# Changing a minibinder against LolD, variant by variant

The target was LolD, the lipoprotein-releasing system ATP-binding protein of Anaerobiospirillum thomasii.

Target sequence: MEYTLYVKDLSFRRSDVFALHLDSLSLKAGDVVALTGQSGCGKSTLLECIGLLHDSLQAKSFKIKGLDALSLKGASYDSIRRTAFGYMPQTDGLLPFLSVEQNIKVQIDLSHHDKDKEYRHKLQDRAMALCAALDIGHLVAKKAHEMSIGQRQRASFIRSIAHEPALLLIDEPTSALDPVHALELFAIIKEVVQKSSSAAVVVTHDHSSVERYDYDICSYLGIENGICSFAMQERLHV

Starting binder: MMTDREAAKRVVREALEANPLLSPQQIGNARIAIRFQRGELREDDDDDIEEFAAMPPEGEPGREELLEEMREVLA

A model of the two together, with the target as the first chain:
């Protein structure tokens, strides 16, 4: 069975006072894991490490779609970072001077500029269908300021998956939403990713919502000798 | 309310402030915002957006060259 993401003993040191370690994380297509822990524990830094935004990473194993991520160089490194990751930042991440439809097109074109127009057009059509399915189809010509924060988060999510990445990296997607809309977005993320070729890592402090929708949990374990540690939680039978 | 040109400057400023942790997405977004701010990107022409988004030159511009363009746009 092939993993979309396979990580063992990942470590990163930013400074004399900040380092992190991830014991293991293995995701297949359709898997959604919540990365949880208290504010300031390094969750966003770990997300950046998984997204190859830092050099000097060390790991026993770090594979993305079977490729050794730490051995990639030059054009291969750039290509994987461009195509394999979808990033949804804590804010909506939309270019404010472009419509939703244009934001999605930009993501597809940036990721797949080496593909022909027919390929990119098919992805655009799939993303527009997803906009309709998520009740923002009537908003695709609008800019971010013409939309509610919940609508912007849905648009940002669709933009992050539009190029069909291997791995979605989603940072605090619901922190600005009321509880009802937050639950809806966690459900949307789970449902869409489960039916896709992608896996997702979702940074959040909202334990109850991710437990309600049966996300897998990777949690902060604490700090020892300046090293912030993270590991997958074992599911306990009830 | 913020104009589109003010918003493009904000995109460039945020990308410059994120250095050295720029992602490929942030790099691409900054390039588009720079071209928009310079009047080199027409809003109603998808081919212009595609051209800038899909134009990694042979020997893609170095990070320092992009940072200089960001600083110029913000000056």
């Amino acid at each position: 069975m092939e993993y979309t993401l396979y990580v063992k003993d990942l470590s990163f040191r930013r400074s004399d006072v900040f380092a992190l370690h991830l014991d293991s994380l293995s995701l297949k297509a359709g898997d959604v894991v919540a990365l949880t822990g208290q504010s300031g524990c390094g969750k966003s830094t770990l997300l950046e490490c998984i997204g190859l935004l830092h050099d000097s990473l060390q790991a026993k194993s770090f594979k993305i779609k079977g490729l050794d991520a730490l051995s990639l160089k030059g054009a291969s490194y750039d290509s994987i970072r461009r195509t394999a990751f979808g990033y949804m930042p804590q804010t909506d991440g939309l270019l404010p001077f472009l419509s939703v439809e244009q934001n999605i097109k930009v993501q597809i074109d940036l990721s797949h500029h080496d593909k022909d127009k027919e390929y990119r057009h098919k992805l655009q059509d799939r993303a527009m269908a997803l906009c309709a399915a998520l009740d923002i189809g009537h908003l695709v010509a609008k800019k971010a300021h013409e939309m509610s924060i919940g609508q912007r988060q849905r648009a940002s999510f669709i933009r992050s998956i539009a190029h069909e990445p291997a791995l979605l990296l989603i940072d605090e997607p619901t922190s600005a939403l009321d509880p009802v809309h937050a639950l809806e977005l966690f459900a949307i993320i789970k449902e869409v990713v489960q039916k896709s070729s992608s896996a997702a890592v979702v940074v959040t402090h909202d334990h109850s919502s991710v437990e309600r929708y049966d996300y897998d949990i990777c949690s902060y374990l604490g700090i020892e000798n300046g090293i912030c540690s993270f590991a997958m939680q074992e599911r306990l039978h009830v | 309310m913020m104009t589109d040109r003010e918003a493009a400057k904000r995109v460039v400023r945020e990308a410059l402030e994120a250095n050295p942790l720029l992602s490929p997405q942030q790099i691409g977004n900054a390039r588009i915002a720079i071209r928009f701010q310079r009047g080199e990107l027409r809003e109603d022409d998808d081919d212009d957006i595609e051209e800038f988004a899909a134009m990694p030159p042979e020997g893609e511009p170095g990070r320092e060259e992009l940072l200089e363009e960001m600083r110029e746009v913000l000056a």

All structures and binding effects described here were predicted by a model, and none was measured at the bench.

## Variant 1

The binder's changes were phenylalanine 36 to leucine, alanine 54 to valine and proline 56 to valine. Phe36 had rested on the target's Phe97 and Ala54 on its His113, which Pro56 only grazed.

The variant was predicted to bind far worse, so the starting binder remained the working design. The model found no reliable placement for it. Losing aromatic contact with Phe97 may have mattered, though the valines could share the blame.

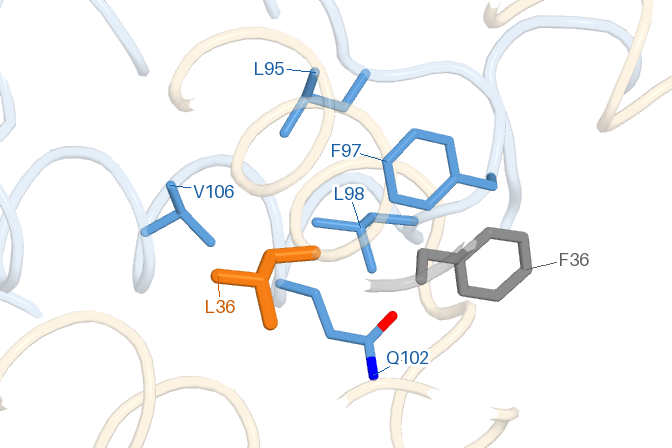
Phenylalanine 36 to leucine, overlaid on the earlier pose, with the old side chain gray, the new one orange and target residues, including Leu95 and Phe97, blue. Dashes in these pictures mark polar contacts in a single prediction; the text follows the consensus of the predictions, so the two can differ.

## Variant 2

This variant changed aspartate 4 to proline, alanine 7 to glutamine, serine 23 to threonine and glutamate 50 to serine. On the target, Asp4 had touched Phe97 and paired with Lys143, Ala7 had met Pro96, and Ser23 Leu53. Glu50 had formed salt bridges with Lys105, Lys117 and Arg120 while pressing against the like-charged Asp109.

The modelled interaction got stronger, and this became the working design. Ser50 hydrogen-bonded to Asp109, Thr23 added the target's Tyr87, Gln7 kept Pro96 and Pro4 hardly reached Phe97. Relieved repulsion and extra packing may together have outweighed the lost salt bridges.

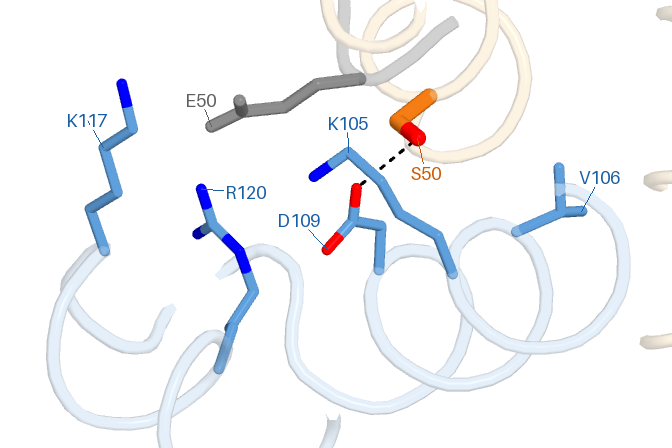
Glutamate 50 to serine, with the target's Lys105, Asp109, Lys117 and Arg120.

## Variant 3

Next came isoleucine 32 to leucine, alanine 33 to glycine, aspartate 47 to glutamate and glutamate 58 to leucine. From helix 2, Ile32 had covered the target's Leu95, Phe97 and Val106, with Ala33 also on Phe97. Asp47 had paired with the target's Lys105 and Lys117, and Glu58 had lain near its Asp78.

Predicted binding fell sharply, and the changes were dropped. Leu32 missed Leu95, Gly33 scarcely met Phe97, and Glu47 kept only Lys117. The hydrophobic fit probably loosened, and glycine also tends to destabilize helices.

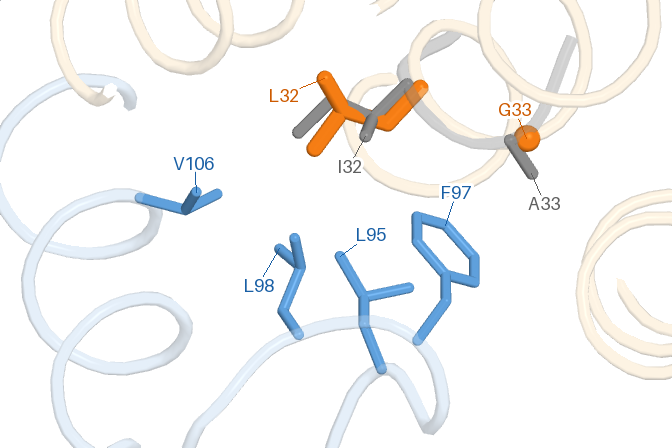
Isoleucine 32 to leucine and alanine 33 to glycine, with the target's Leu95, Phe97 and Val106.

## Variant 4

The changes were leucine 21 to valine, proline 24 to aspartate, glutamine 25 to glutamate and serine 50 to aspartate. Leu21 had touched the target's Leu53 and His54, and Pro24 its Arg81 and Arg82. Gln25 had hydrogen-bonded to the target's Gly93 backbone, and Ser50 to its Asp109.

The set was predicted to be harmful and was not kept. Asp24 and Asp50 made salt bridges with the target's Arg81 and Lys105, respectively, while Glu25 left Gly93 for the target's Tyr87 backbone. Stripping water from the added charges may have cost more than their new contacts repaid.

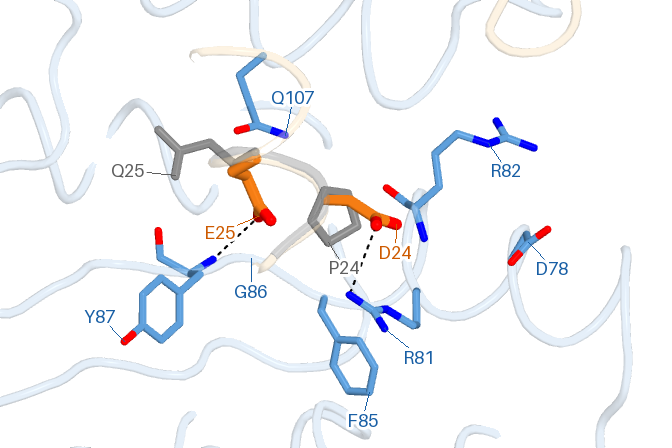
Glutamine 25 to glutamate and proline 24 to aspartate, near the target's Arg81, Arg82, Tyr87 and Gln107.

## Variant 5

This variant combined alanine 8 to glutamine, aspartate 46 to glutamate and proline 57 to lysine. Ala8 had sat against the target's Phe97, Asp46 had hydrogen-bonded to its Gln102 and touched its Lys105, and Pro57 had brushed its Arg82.

The modelled interaction got much weaker, and the working design stood. No dependable pose emerged, so contacts could not explain why. One possibility is that glutamine was too large for the space beside Phe97.

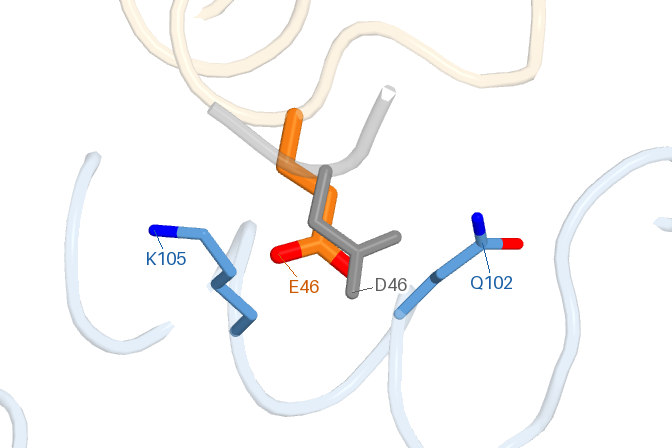
Aspartate 46 to glutamate, with the target's Gln102 and Lys105.

## Variant 6

Here the changes were isoleucine 32 to phenylalanine, leucine 41 to lysine and alanine 53 to phenylalanine. Ile32 had nestled among the target's Leu95, Phe97 and Val106. Leu41 had lightly touched Phe97, and Ala53 the target's Val106 and Leu110.

Predicted to bind far worse, the variant was discarded. Its position on the target was uncertain, but the bulky rings may have overfilled a closely fitted surface.

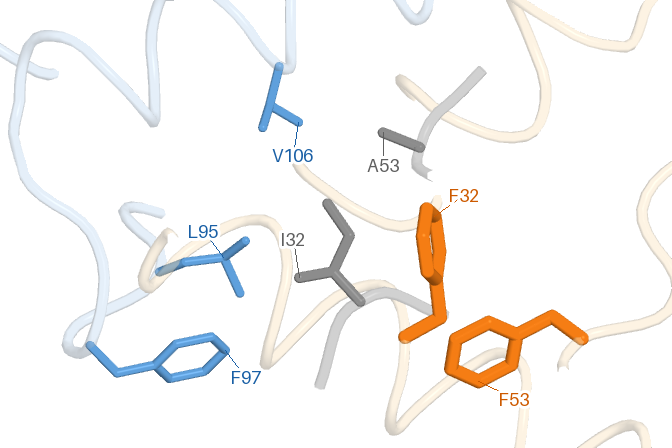
Isoleucine 32 to phenylalanine and alanine 53 to phenylalanine, overlaid on the earlier pose beside the target's Leu95, Phe97 and Val106.

## Variant 7

The binder's changes were glutamine 25 to histidine, aspartate 47 to glutamate and glutamate 58 to arginine. Gln25 had bonded to the target's Gly93 backbone, Asp47 had paired with its Lys105 and Lys117, and Glu58 had neighboured its Asp78.

Modelled binding weakened, and nothing was carried forward. Arg58 gained a salt bridge with the target's Asp55, but His25 and Glu47 made only glancing contacts. Hydrogen bonds from helix 3 to the target's Gln102 and Asp109 also disappeared, and these losses together perhaps outweighed the gain.

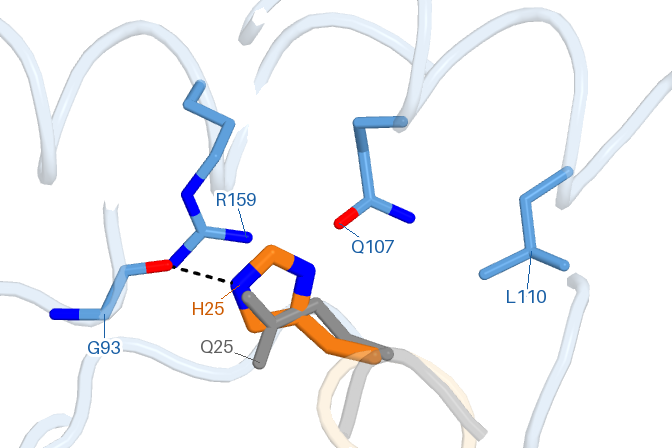
Glutamine 25 to histidine, among the target's Gly93, Gln107, Leu110 and Arg159.

## Variant 8

This variant changed glutamine 7 to tyrosine and asparagine 29 to leucine. Gln7 had lain on the target's Pro96, while Asn29 had touched its Leu95 and hydrogen-bonded to its Gly93 backbone.

The pair was predicted to be very harmful and was dropped. Tyr7 added contact with Leu95 and Leu29 with the target's Leu110, yet the binder shifted and its Thr23 left the target's Tyr87. Leucine's side chain cannot hydrogen-bond, so a polar anchor may have been lost, or the added bulk may have displaced the binder.

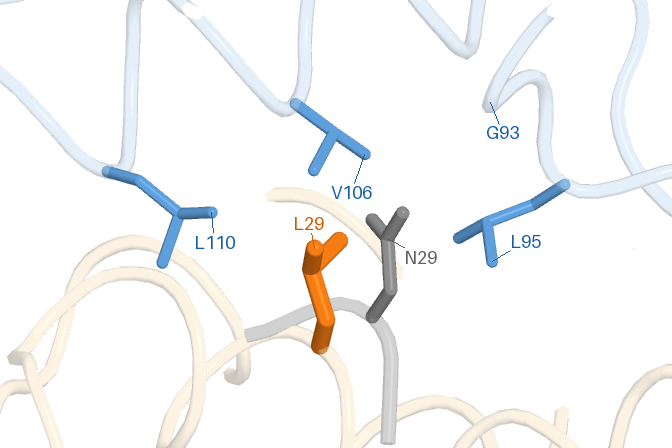
Asparagine 29 to leucine, with the target's Gly93, Leu95 and Leu110.

## Variant 9

The changes were leucine 21 to valine, glutamate 43 to proline, serine 50 to alanine and glutamate 60 to proline. On the target, Leu21 had touched Leu53 and His54, Glu43 had bonded to Gln102 and Lys143, and Ser50 to Asp109. Glu60 had lacked a lasting partner.

They were predicted to be harmless but no real help, so the working design stayed. Val21 kept the old contacts and added the target's Glu48. Pro43 still held Gln102 through its backbone, and the binder's Asn29 gained a hydrogen bond to the target's Arg159. The lost bonds to Lys143 and Asp109 seemed dispensable, or were compensated.

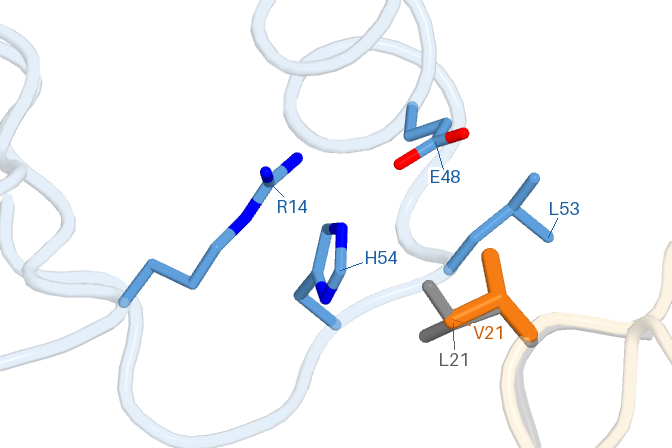
Leucine 21 to valine, beside the target's Glu48, Leu53 and His54.

## Variant 10

Next were glutamine 25 to arginine, asparagine 29 to glutamine, proline 57 to serine and glutamate 58 to asparagine. Gln25 and Asn29 had both hydrogen-bonded to the target's Gly93 backbone, while Pro57 had lain near its Arg82 and Glu58 near its Asp78.

The modelled interaction got far weaker, and the variant was set aside. Gln29 preserved the asparagine's contacts, but Arg25 lost Gly93 and came close to the target's Arg159. Repulsion between those positive charges was a plausible contributor.

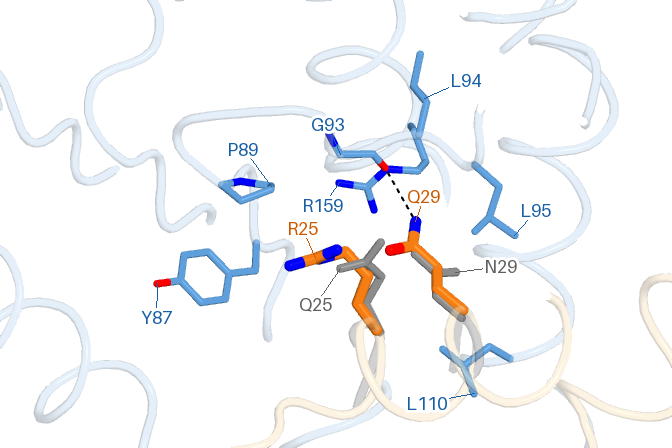
Glutamine 25 to arginine and asparagine 29 to glutamine, with the target's Pro89, Gly93, Leu95 and Arg159.

## Variant 11

This variant changed leucine 22 to valine, glutamine 25 to arginine, alanine 53 to serine and glutamate 58 to asparagine. Leu22's backbone had bonded to the target's Arg81, and Gln25 to its Gly93. Ala53 had skimmed the target's Val106 and Leu110, and Glu58 had sat near its Asp78.

It was predicted to bind much worse and was not kept. The model could not settle on a pose. Arg25 may again have been repelled by the target's Arg159, although both arginine variants also carried Asn58.

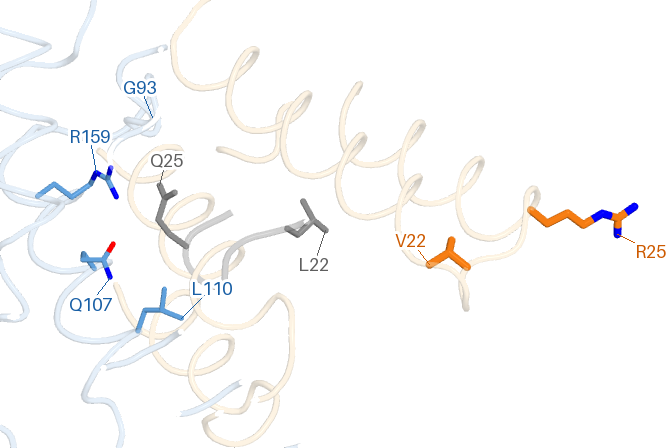
Glutamine 25 to arginine and leucine 22 to valine, overlaid on the earlier pose near the target's Gly93, Gln107 and Arg159.

## Variant 12

The changes were glutamate 14 to histidine, leucine 21 to threonine and alanine 54 to serine. Glu14, in helix 1, had made no consistent contact. Leu21 had touched the target's Leu53 and His54, and Ala54 its Asp109 and His113.

Together they were predicted to be helpful and entered the working design. His14 hydrogen-bonded to the target's Asp92, Thr21 kept His54 and Ser54 kept His113. The binder's Asn29 switched its hydrogen bond from the target's Gly93 to its Arg159. Replacing an acid with a hydrogen-bond donor near Asp92 made chemical sense, though that change was not tested alone.

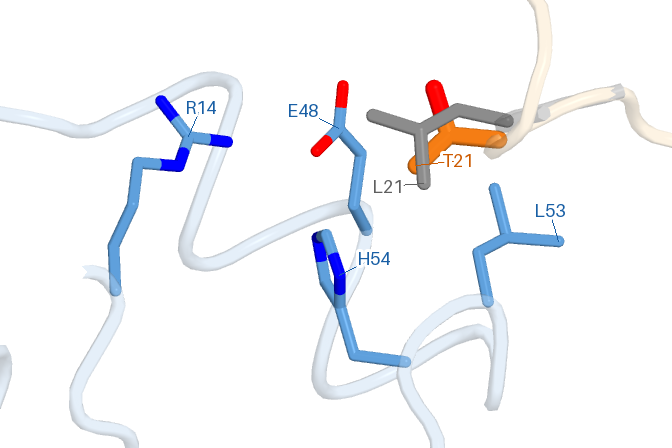
Leucine 21 to threonine, beside the target's Glu48, Leu53 and His54.

## Variant 13

This variant combined glutamine 7 to methionine, leucine 22 to phenylalanine, glutamine 25 to glutamate and aspartate 46 to alanine. On the target, Gln7 had touched Pro96, Leu22 had grazed Leu53 and Arg81, Gln25 had leaned on Arg159, and Asp46 had engaged Gln102 and Lys105.

Predicted binding was much weaker, leaving the working design unchanged. Met7 reached the target's His145 and Phe22's backbone bonded to Arg81, but Ala46 could not bond to Gln102. Despite its negative charge, Glu25 left Arg159 for the target's Gln107, again suggesting that an acid suited this site poorly.

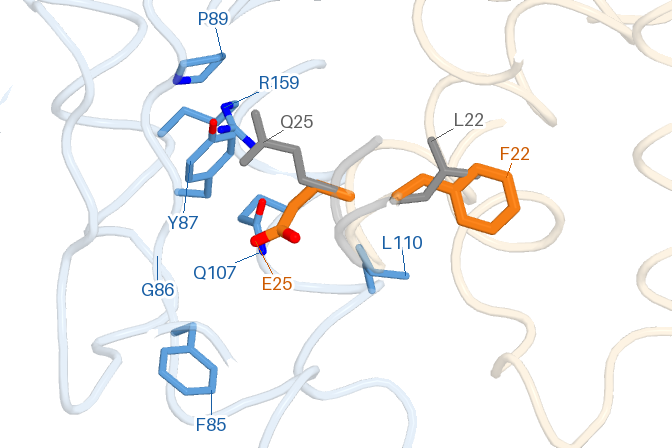
Glutamine 25 to glutamate and leucine 22 to phenylalanine, with the target's Tyr87, Gln107 and Arg159.

## Variant 14

The changes were leucine 22 to serine and glutamine 25 to histidine. Leu22 had faintly contacted the target's Leu53 and Arg81, and Gln25 had rested against its Arg159.

The modelled interaction weakened greatly, and both were dropped. His25 hydrogen-bonded to the target's Gln107, Ser111 and Arg82 backbone, and Ser22's backbone to Arg81. Meanwhile, the binder's His14 lost its packing against the target's Asp92, and its Asp47 parted from the target's Lys117. The contacts did not clearly explain so large a decline.

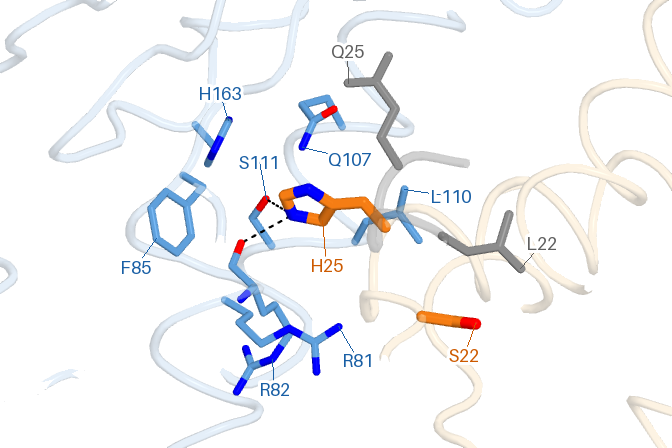
Glutamine 25 to histidine and leucine 22 to serine, with the target's Arg81, Arg82, Gln107 and Ser111.

## Variant 15

Both changes lay in helix 3: aspartate 48 to leucine and phenylalanine 52 to valine. Neither old residue had consistently touched the target.

The variant was predicted to bind better and became the working design. The new residues also lacked lasting target contacts. Elsewhere, the binder's Val11 gained the target's Pro96 and its Ala53 the target's Val106, while some contacts with the target's Phe97 and Lys105 lapsed. Any benefit was presumably indirect, perhaps through the way helix 3 sat within the binder.

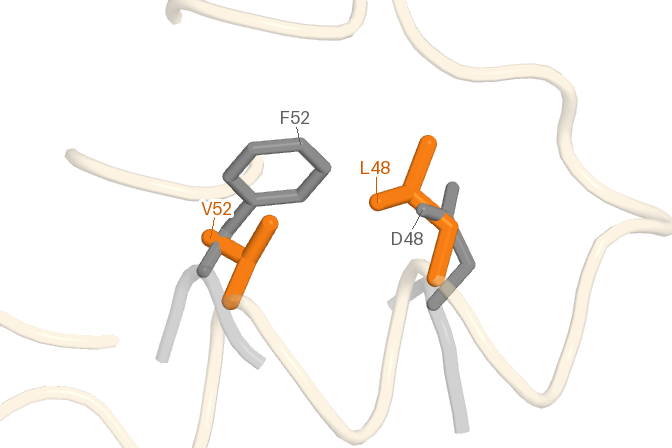
Aspartate 48 to leucine and phenylalanine 52 to valine, with no target residue near enough to draw.

## What this target wants from a binder

The best design was variant 15, which also carried the changes from variants 2 and 12. It was predicted to bind far better than the starting binder, with a confidently modelled interface.

Final binder: MMTPREQAKRVVRHALEANPTLTPQQIGNARIAIRFQRGELREDDDDLISEVASMPPEGEPGREELLEEMREVLA

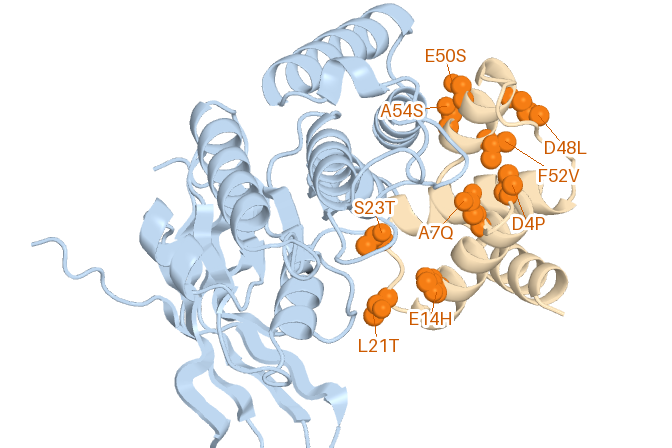
The final complex, with the target pale blue, the binder pale orange and side chains that differ from the start as orange spheres.

The predictions favored a snug hydrophobic cover over the target's Leu95, Pro96, Phe97 and Val106. The binder supplied it with branched Val11 and Ile32, aromatic Phe36 and small alanines at 8, 33 and 53.

Around that patch, they favored neutral polar side chains on the binder: Gln25 and Asn29 by the target's Arg159, His14 by its Asp92, and a small Ser50 by its Asp109, where alanine also seemed tolerated. The binder's Thr23 and Pro24 covered the target's Tyr87, while binder position 21 accepted valine or threonine.

Because changes always came in groups, these preferences remain inferences. The predictions argued against reshaping the hydrophobic cover, placing leucine at binder position 29 or an acid at 50, and above all replacing Gln25: every variant with glutamate, histidine or arginine there was predicted to bind worse, even when it made new hydrogen bonds.